Side-chain replacements in a nanobody against a Bacillaceae iron-sulfur cluster biosynthesis family protein

The starting design is a 112-residue nanobody (VHH), modelled against a helix and neighbouring loops of its target, an iron-sulfur cluster biosynthesis family protein from Bacillaceae. All structures and binding effects described here come from computation, and none has been measured in a laboratory.

Target sequence: MNIQITKSAFSELSNRSNTFLDNYLSLKYDIDGCGCVVSGVIHLVEVELTEIEESLVLAKSNLPNVKVVYERQYEWVYDDDMLIDYESKVNSFILKSSNQIFNPRMKFIQEG

Starting nanobody: EVQLVESGGGLVQAGGSLRLSCVASGIDISDDIMAWYRQPPGNERDWVATIYRTLTDYADSVKGRFTVSRDNAKNTLYLQMNSLEPEDTATYYCWDLDYNIWGQGTLVTVSS

Modelled complex:
């Protein structure tokens, strides 16, 4: 997976977190609520990792100092080329590709 | 027309110092995400440092030896390189994320 992080997304991450460059940003596919694997919701989660476990894959970022991981078992959810953007009008991150919008209102969650 | 022009490269002995400059024209870089990259001979381009407002970040290999800074009055990005090692030999490029433009690079050669 290649991931592009826009300036607006980087700026908002830096406003919300003093630690996001020290930690990992995880794309987490949450299927809670319905238990239907094809209707999950993607969150952006800041996580503290000492190592990348086999269940996680490191994405290739346009900003190498921003470390992004995703769940190996949910790789089929994403496109090869992904984009994280931020829309201030709705105070939300956007996860998309050239083909589709994956989450137009993606939350950023800080979990230590 | 929009340009980034690097300068300040040259031949320096190990343990020495150099300051690289990246002068921007046609754009105002004062609120941009800017970075330094380097390409060692025969290798891929590697990230070195990033600056956005007061936020700075460095690759582990240069941390403590290199300092990125910006002079907004001169519309210029700097890289102060101290305690230079032969492994720092590379062509150094500046990059502006906001405009997705690169300079043409400046060669740094570190010898004993």
């Amino acid at each position: 997976m290649n991931i592009q992080i826009t300036k607006s997304a980087f700026s908002e991450l830096s406003n919300r977190s003093n630690t996001f460059l020290d930690n990992y940003l995880s794309l987490k596919y949450d299927i809670d609520g319905c238990g239907c694997v094809v209707s999950g919701v993607i969150h952006l989660v800041e996580v503290e990792l000492t190592e990348i476990e086999e269940s996680l894959v490191l994405a290739k970022s346009n900003l190498p100092n921003v470390k992004v991981v995703y769940e190996r078992q949910y790789e089929w959810v994403y496109d090869d080329d992904m984009l994280i953007d931020y829309e201030s009008k709705v105070n939300s991150f956007i996860l998309k590709s050239s083909n589709q919008i994956f989450n137009p209102r993606m939350k950023f969650i800080q979990e230590g | 027309e929009v340009q980034l022009v690097e300068s300040g490269g040259g031949l320096v002995q190990a343990g020495g110092s150099l300051r690289l400059s990246c002068v921007a024209s046609g754009i105002d870089i004062s609120d941009d995400i800017m970075a330094w990259y380097r390409q060692p001979p025969g290798n891929e381009r590697d990230w070195v440092a990033t600056i956005y407002r007061t936020l700075t970040d460095y690759a582990d290999s240069v941390k403590g030896r290199f300092t990125v800074s910006r002079d907004n009055a001169k519309n210029t990005l700097y890289l102060q390189m101290n305690s230079l090692e032969p492994e720092d030999t590379a062509t150094y490029y500046c990059w502006d994320l906001d405009y997705n433009i690169w300079g043409q690079g400046t060669l740094v050669t570190v010898s004993s």

Residues are numbered sequentially along each chain, without an antibody numbering scheme. The target helix presents Lys7, Phe10 and Ser11. The nanobody's Asp31 (CDR1) and Asp98 (CDR3) form salt bridges with that lysine, while its Ile33 (CDR1) and Tyr52 (CDR2) lie against both the lysine and the phenylalanine. On the target's loops, Leu21 meets nanobody residues Leu55 and Asp57, Leu63 meets Trp95 and Leu97, and the Pro64–Asn65 stretch meets Tyr37, Trp47, Thr50 and Asp57. Each mutant is made from the best design so far and compared with it.

Mutant 1. With tyrosine in place of Thr50 (CDR2) and glutamine in place of Asp98 (CDR3), predicted affinity decreases sharply. The threonine rests against target Asn65 and the aspartate pairs with target Lys7, but the mutant has no reliable pose. A bulky ring could crowd the first site, and a neutral amide cannot form a salt bridge at the second. Either could be responsible, and neither is kept.

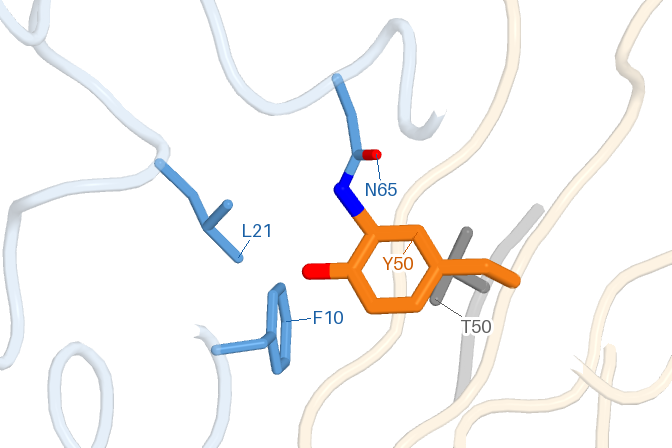
Tyrosine in place of Thr50 near target Phe10, Leu21 and Asn65, with the old side chain gray, the new one orange and the target's residues blue. In every panel, a dashed line is a polar contact in that particular model; the text follows the consensus of the predictions, so the two can differ.

Mutant 2. Tryptophan in place of Asp32 (CDR1) decreases predicted affinity. Both side chains only graze target Lys7, so the large ring gains nothing, and the nanobody's Tyr52 loses its contact with that lysine. The cost may come from disturbing neighbours or from removing a negative charge near a positive one. Asp32 stays.

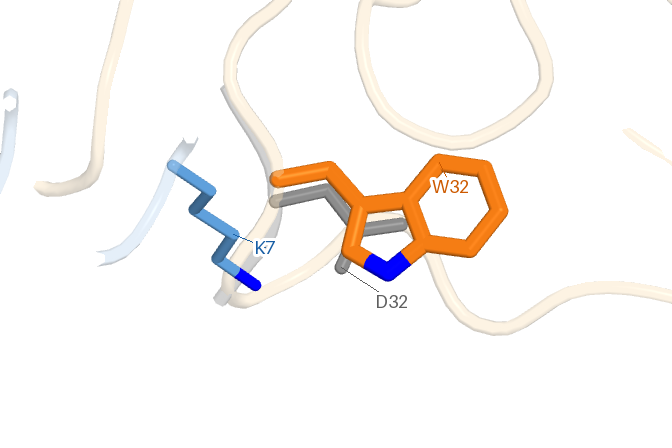
Tryptophan in place of Asp32, beside target Lys7.

Mutant 3. Glycine in place of Ile33 (CDR1), together with leucine in place of Tyr52 (CDR2), brings a large decrease in predicted affinity. Both original residues cover target Lys7 and Phe10, and the tyrosine also hydrogen-bonds to target Ser11. The mutant cannot be placed with confidence. Removing one side chain and shrinking the other plausibly leaves too little surface against the helix.

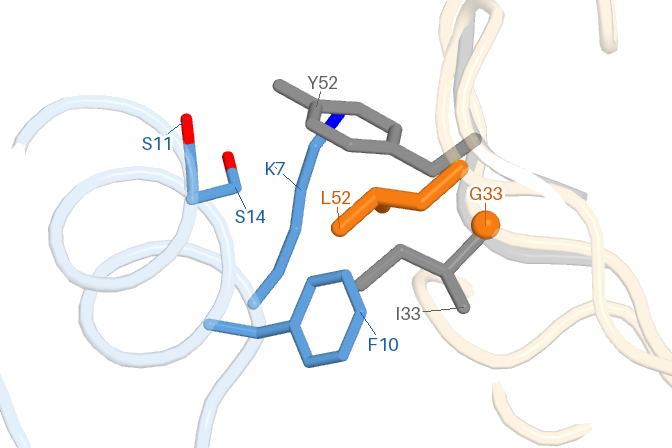
Glycine in place of Ile33 and leucine in place of Tyr52, overlaid on the earlier design's pose near target Lys7, Phe10 and Ser11.

Mutant 4. CDR2 receives tryptophan in place of Tyr52 and histidine in place of Leu55, and predicted affinity decreases steeply. No dependable pose emerges. The first replacement enlarges the ring facing the target helix, and the second puts a polar group where leucine made a hydrophobic contact with target Leu21. This pair alone cannot separate their effects.

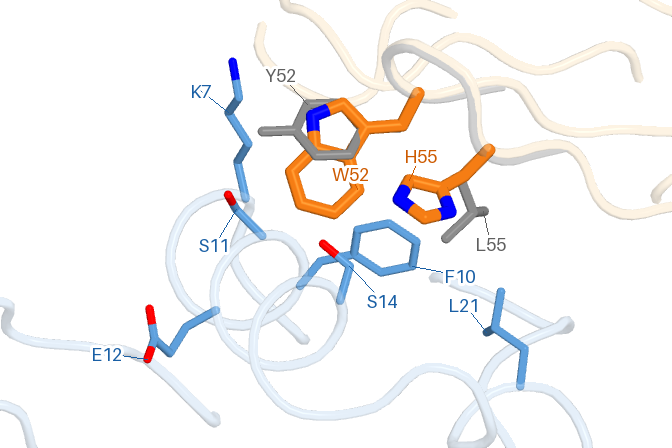
Tryptophan in place of Tyr52 and histidine in place of Leu55, overlaid on the earlier design's pose near target Phe10, Ser11 and Leu21.

Mutant 5. Tryptophan in place of Tyr52, now alone, decreases predicted affinity. The larger ring still touches target Phe10 and Ser11 and reaches Ser14, but gives up the Lys7 contact and the hydrogen bond to Ser11. It seems to fit this stretch of helix less well. The milder decrease suggests that histidine adds to the loss in mutant 4. The starting design remains the best so far.

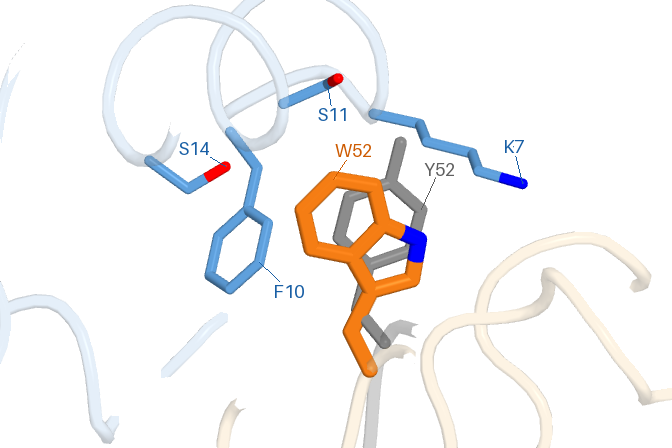
Tryptophan in place of Tyr52, with target Lys7, Phe10, Ser11 and Ser14.

Mutant 6. With phenylalanine in place of both Tyr52 (CDR2) and Leu97 (CDR3), predicted affinity increases greatly. Phe52 keeps the packing against target Lys7, Phe10 and Ser11, although without a hydroxyl it loses the hydrogen bond. Phe97 retains the leucine's contacts with target Lys7 and Leu63 and adds Thr6, so its broad, nonpolar ring may fill this site better. The pair does not apportion the gain, and both replacements are carried forward.

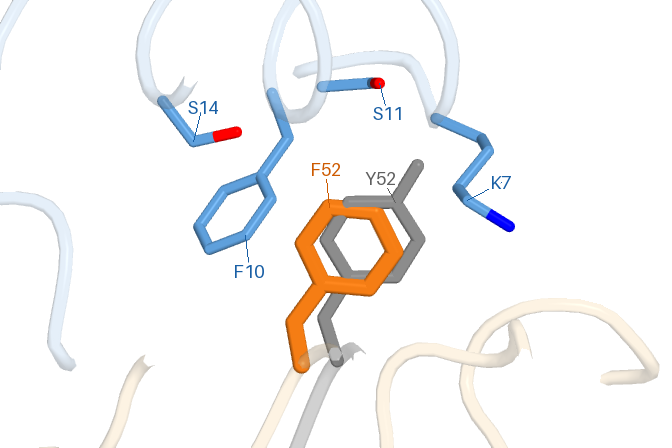
Phenylalanine in place of Tyr52, with target Lys7, Phe10, Ser11 and Ser14.

Mutant 7. Phenylalanine in place of Leu55 (CDR2) and tyrosine in place of Phe97 (CDR3) together decrease predicted affinity by a wide margin. Leu55 now lies against target Phe10 as well as Leu21, and Phe97 against Thr6, Lys7 and Leu63. Added bulk at the first site or a hydroxyl at the second might upset this packing, but the mutant's pose is too uncertain to tell.

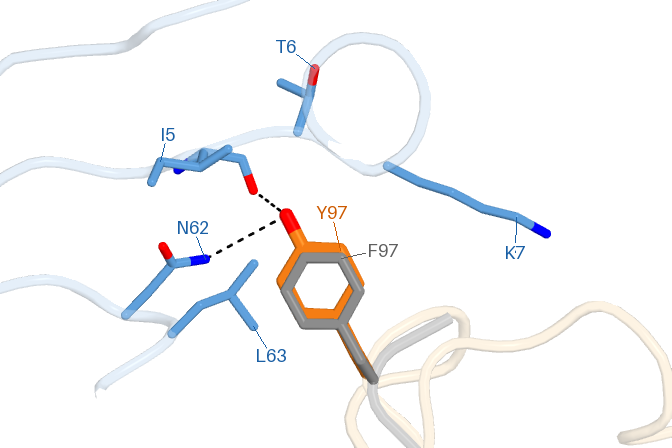
Tyrosine in place of Phe97, near target Thr6, Lys7 and Leu63.

Mutant 8. Predicted affinity decreases markedly with leucine in place of Phe52 (CDR2) and glutamate in place of Asp98 (CDR3). Again there is no trustworthy pose. Leucine lacks the flat ring that covers the target helix, and glutamate keeps the charge that pairs with target Lys7 but holds it one carbon farther out. Even chemically modest replacements can be costly in combination.

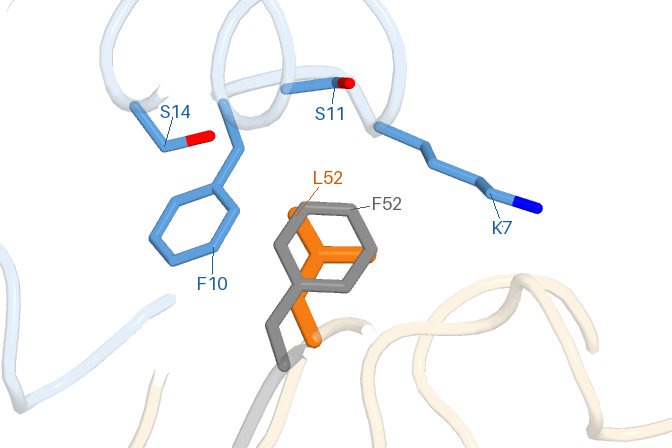
Leucine in place of Phe52, near target Lys7, Phe10 and Ser11.

Mutant 9. Asparagine in place of Asp57 (CDR2), combined with tryptophan in place of Phe97 (CDR3), gives a large decrease in predicted affinity. Asn57 keeps the aspartate's contact with target Leu21 but loses Asn65. Trp97 touches the same target residues as phenylalanine: Thr6, Lys7 and Leu63. The lost charge or the larger ring may matter, though these small contact changes hardly explain so great a decrease.

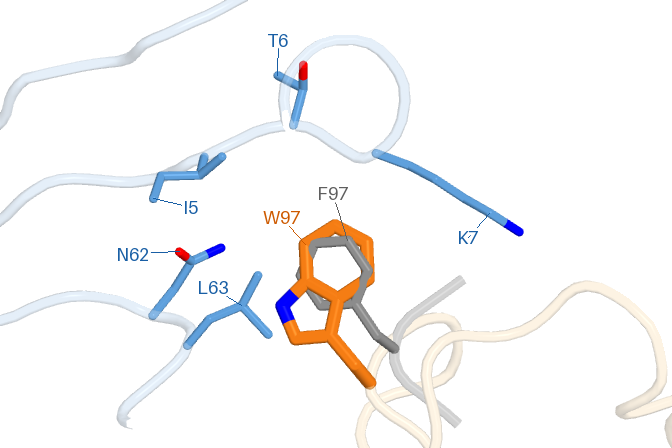
Tryptophan in place of Phe97, with target Thr6, Lys7 and Leu63.

Mutant 10. Methionine in place of Thr50 (CDR2) increases predicted affinity. The threonine touches target Asn65, whereas the longer methionine reaches target Phe10. Its flexible, sulfur-containing chain suits an aromatic surface and probably extends the hydrophobic packing around that ring. Met50 joins Phe52 and Phe97 in the best design so far.

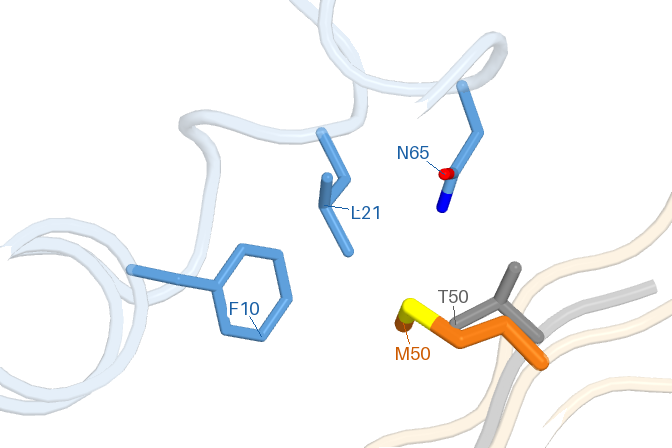
Methionine in place of Thr50, with target Phe10, Leu21 and Asn65.

Mutant 11. With methionine in place of Asp57 (CDR2), predicted affinity decreases strongly. Both residues lie against target Leu21, but only the aspartate hydrogen-bonds to target Asn65. Asparagine also loses touch with Asn65 in mutant 9, which suggests that a short carboxylate serves best here despite the neighbouring leucine. Asp57 is retained.

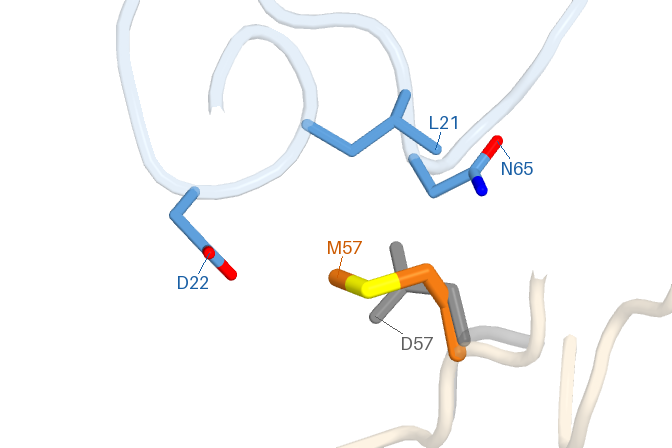
Methionine in place of Asp57, with target Leu21, Asp22 and Asn65.

Mutant 12. Leucine in place of Ile33 (CDR1) and tyrosine in place of Phe97 (CDR3) decrease predicted affinity. Leu33 keeps target Phe10 but trades Lys7 for Leu63. Tyr97 still touches target Thr6 and Lys7 and hydrogen-bonds to the backbone of Ile5 and Lys7, but leaves Leu63. The nanobody's Asp31 also regains a salt bridge to Lys7 that the best design so far lacks. The new polar bonds apparently fail to repay the rearranged packing.

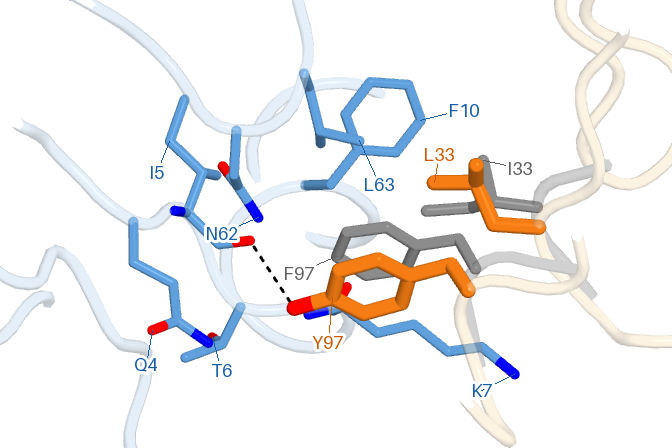
Leucine in place of Ile33 and tyrosine in place of Phe97, with target Ile5, Thr6, Lys7, Phe10 and Leu63.

Mutant 13. Predicted affinity decreases with methionine in place of Ile33 (CDR1). Like leucine, it touches target Phe10 and Leu63 and leaves Lys7. Elsewhere on the nanobody, Asp31 gains a salt bridge to target Lys7, Met50 a contact with Asn65, and Arg53 a hydrogen bond to Ser11. These additions do not compensate, perhaps because isoleucine's particular shape fits best between the lysine and the phenylalanine.

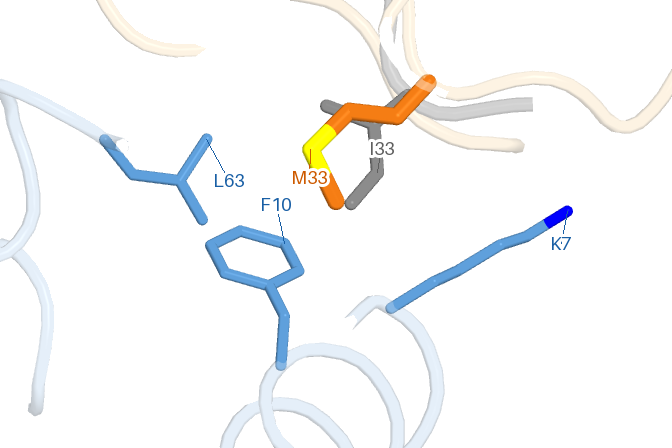
Methionine in place of Ile33, with target Lys7, Phe10 and Leu63.

Mutant 14. Tyrosine in place of Phe52 (CDR2) leaves predicted affinity essentially unchanged. The ring covers target Lys7, Phe10 and Ser11 as before, and the hydrogen bond to Ser11 returns without evident benefit. This suggests that the gain in mutant 6 comes mainly from Phe97, although Met50 is absent there. Phe52 stays.

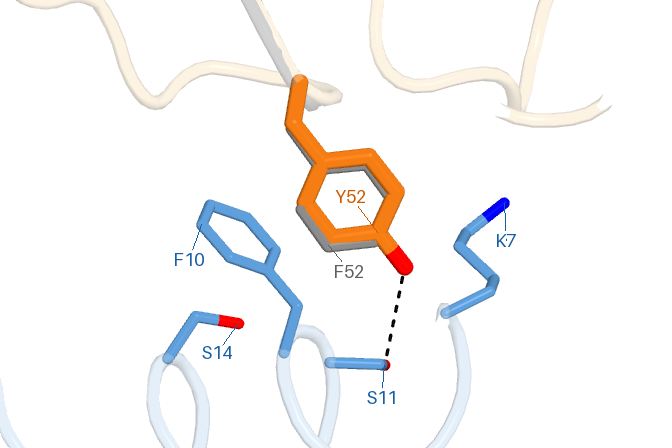
Tyrosine in place of Phe52, with target Lys7, Phe10, Ser11 and Ser14.

Mutant 15. Valine in place of Ile33 (CDR1) and alanine in place of Asp98 (CDR3) produce a large decrease in predicted affinity. Val33 reaches only target Phe10, Ala98 loses the salt bridge and scarcely brushes target Lys7, and the nanobody's Phe52 also loses contact with that lysine. The two smaller side chains leave Lys7 with less cover and without this charge partner, a likely joint cause.

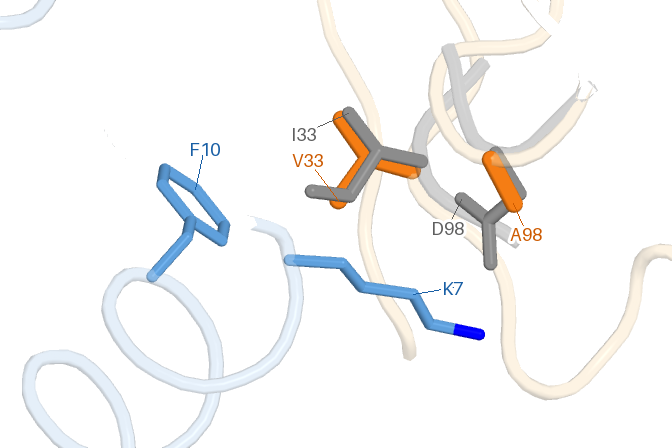
Valine in place of Ile33 and alanine in place of Asp98, with target Lys7 and Phe10.

Mutant 16. When threonine stands in place of Phe52 (CDR2) and glutamine in place of Asp98 (CDR3), predicted affinity decreases sharply. The model finds no convincing pose. The replacements remove both the ring on the target helix and the charge paired with target Lys7, and their separate costs are unknown.

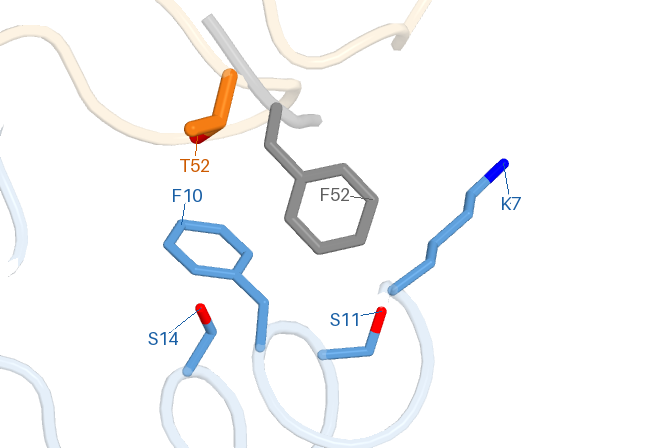
Threonine in place of Phe52, near target Lys7, Phe10 and Ser11.

Mutant 17. Threonine in place of Phe97 (CDR3) decreases predicted affinity. Where the ring spans target Thr6, Lys7 and Leu63, the short side chain only skims Leu63. The nanobody's Trp95 loses that leucine too, while its Ile33 picks it up, and its Asp31 and Asp32 gain salt bridges to Lys7. Extra charge pairs seem a poor substitute for the ring's packing.

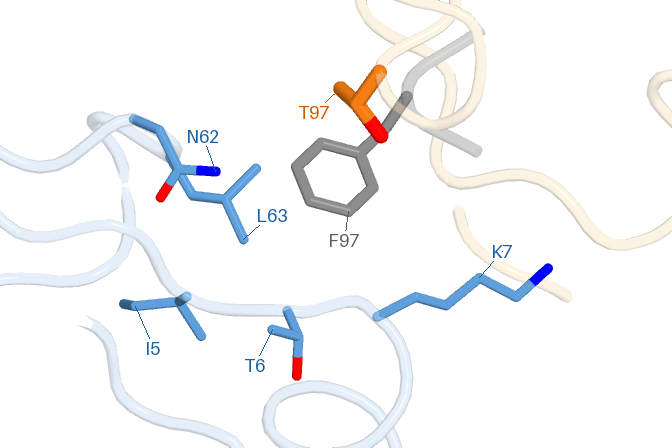
Threonine in place of Phe97, with target Thr6, Lys7 and Leu63.

The best design overall is mutant 10, with methionine in place of Thr50 and phenylalanine in place of both Tyr52 and Leu97. Its predicted affinity is far higher than that of the starting design, and its interface is modelled with confidence.

Final nanobody: EVQLVESGGGLVQAGGSLRLSCVASGIDISDDIMAWYRQPPGNERDWVAMIFRTLTDYADSVKGRFTVSRDNAKNTLYLQMNSLEPEDTATYYCWDFDYNIWGQGTLVTVSS

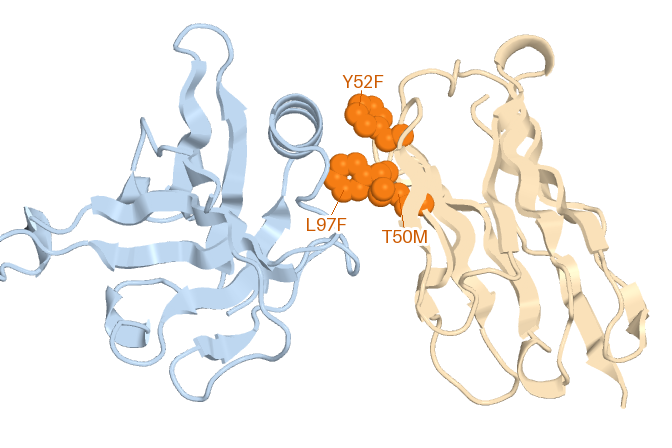
The whole final complex, with the target pale blue, the nanobody pale orange and the side chains that differ from the start as orange spheres.

Against this target, the predictions favor close, largely nonpolar packing around its Lys7, Phe10 and Leu63. On the nanobody, that means isoleucine at 33, methionine at 50, phenylalanine or tyrosine at 52, and phenylalanine at 97. Leu55 completes the cover of target Phe10 and Leu21, and the unvaried Trp47 and Trp95 meet the target's Leu63–Asn65 loop.

The predictions also favor aspartate at nanobody position 57, hydrogen-bonded to target Asn65, and at 98, paired with target Lys7. The evidence for Asp98 and Leu55 is less direct, because each is replaced only alongside another residue. Replacements to avoid include tryptophan at 32 or 52, methionine at 33 or 57, and threonine at 97. Above all, the predictions discourage trading well-fitted packing for additional hydrogen bonds or salt bridges.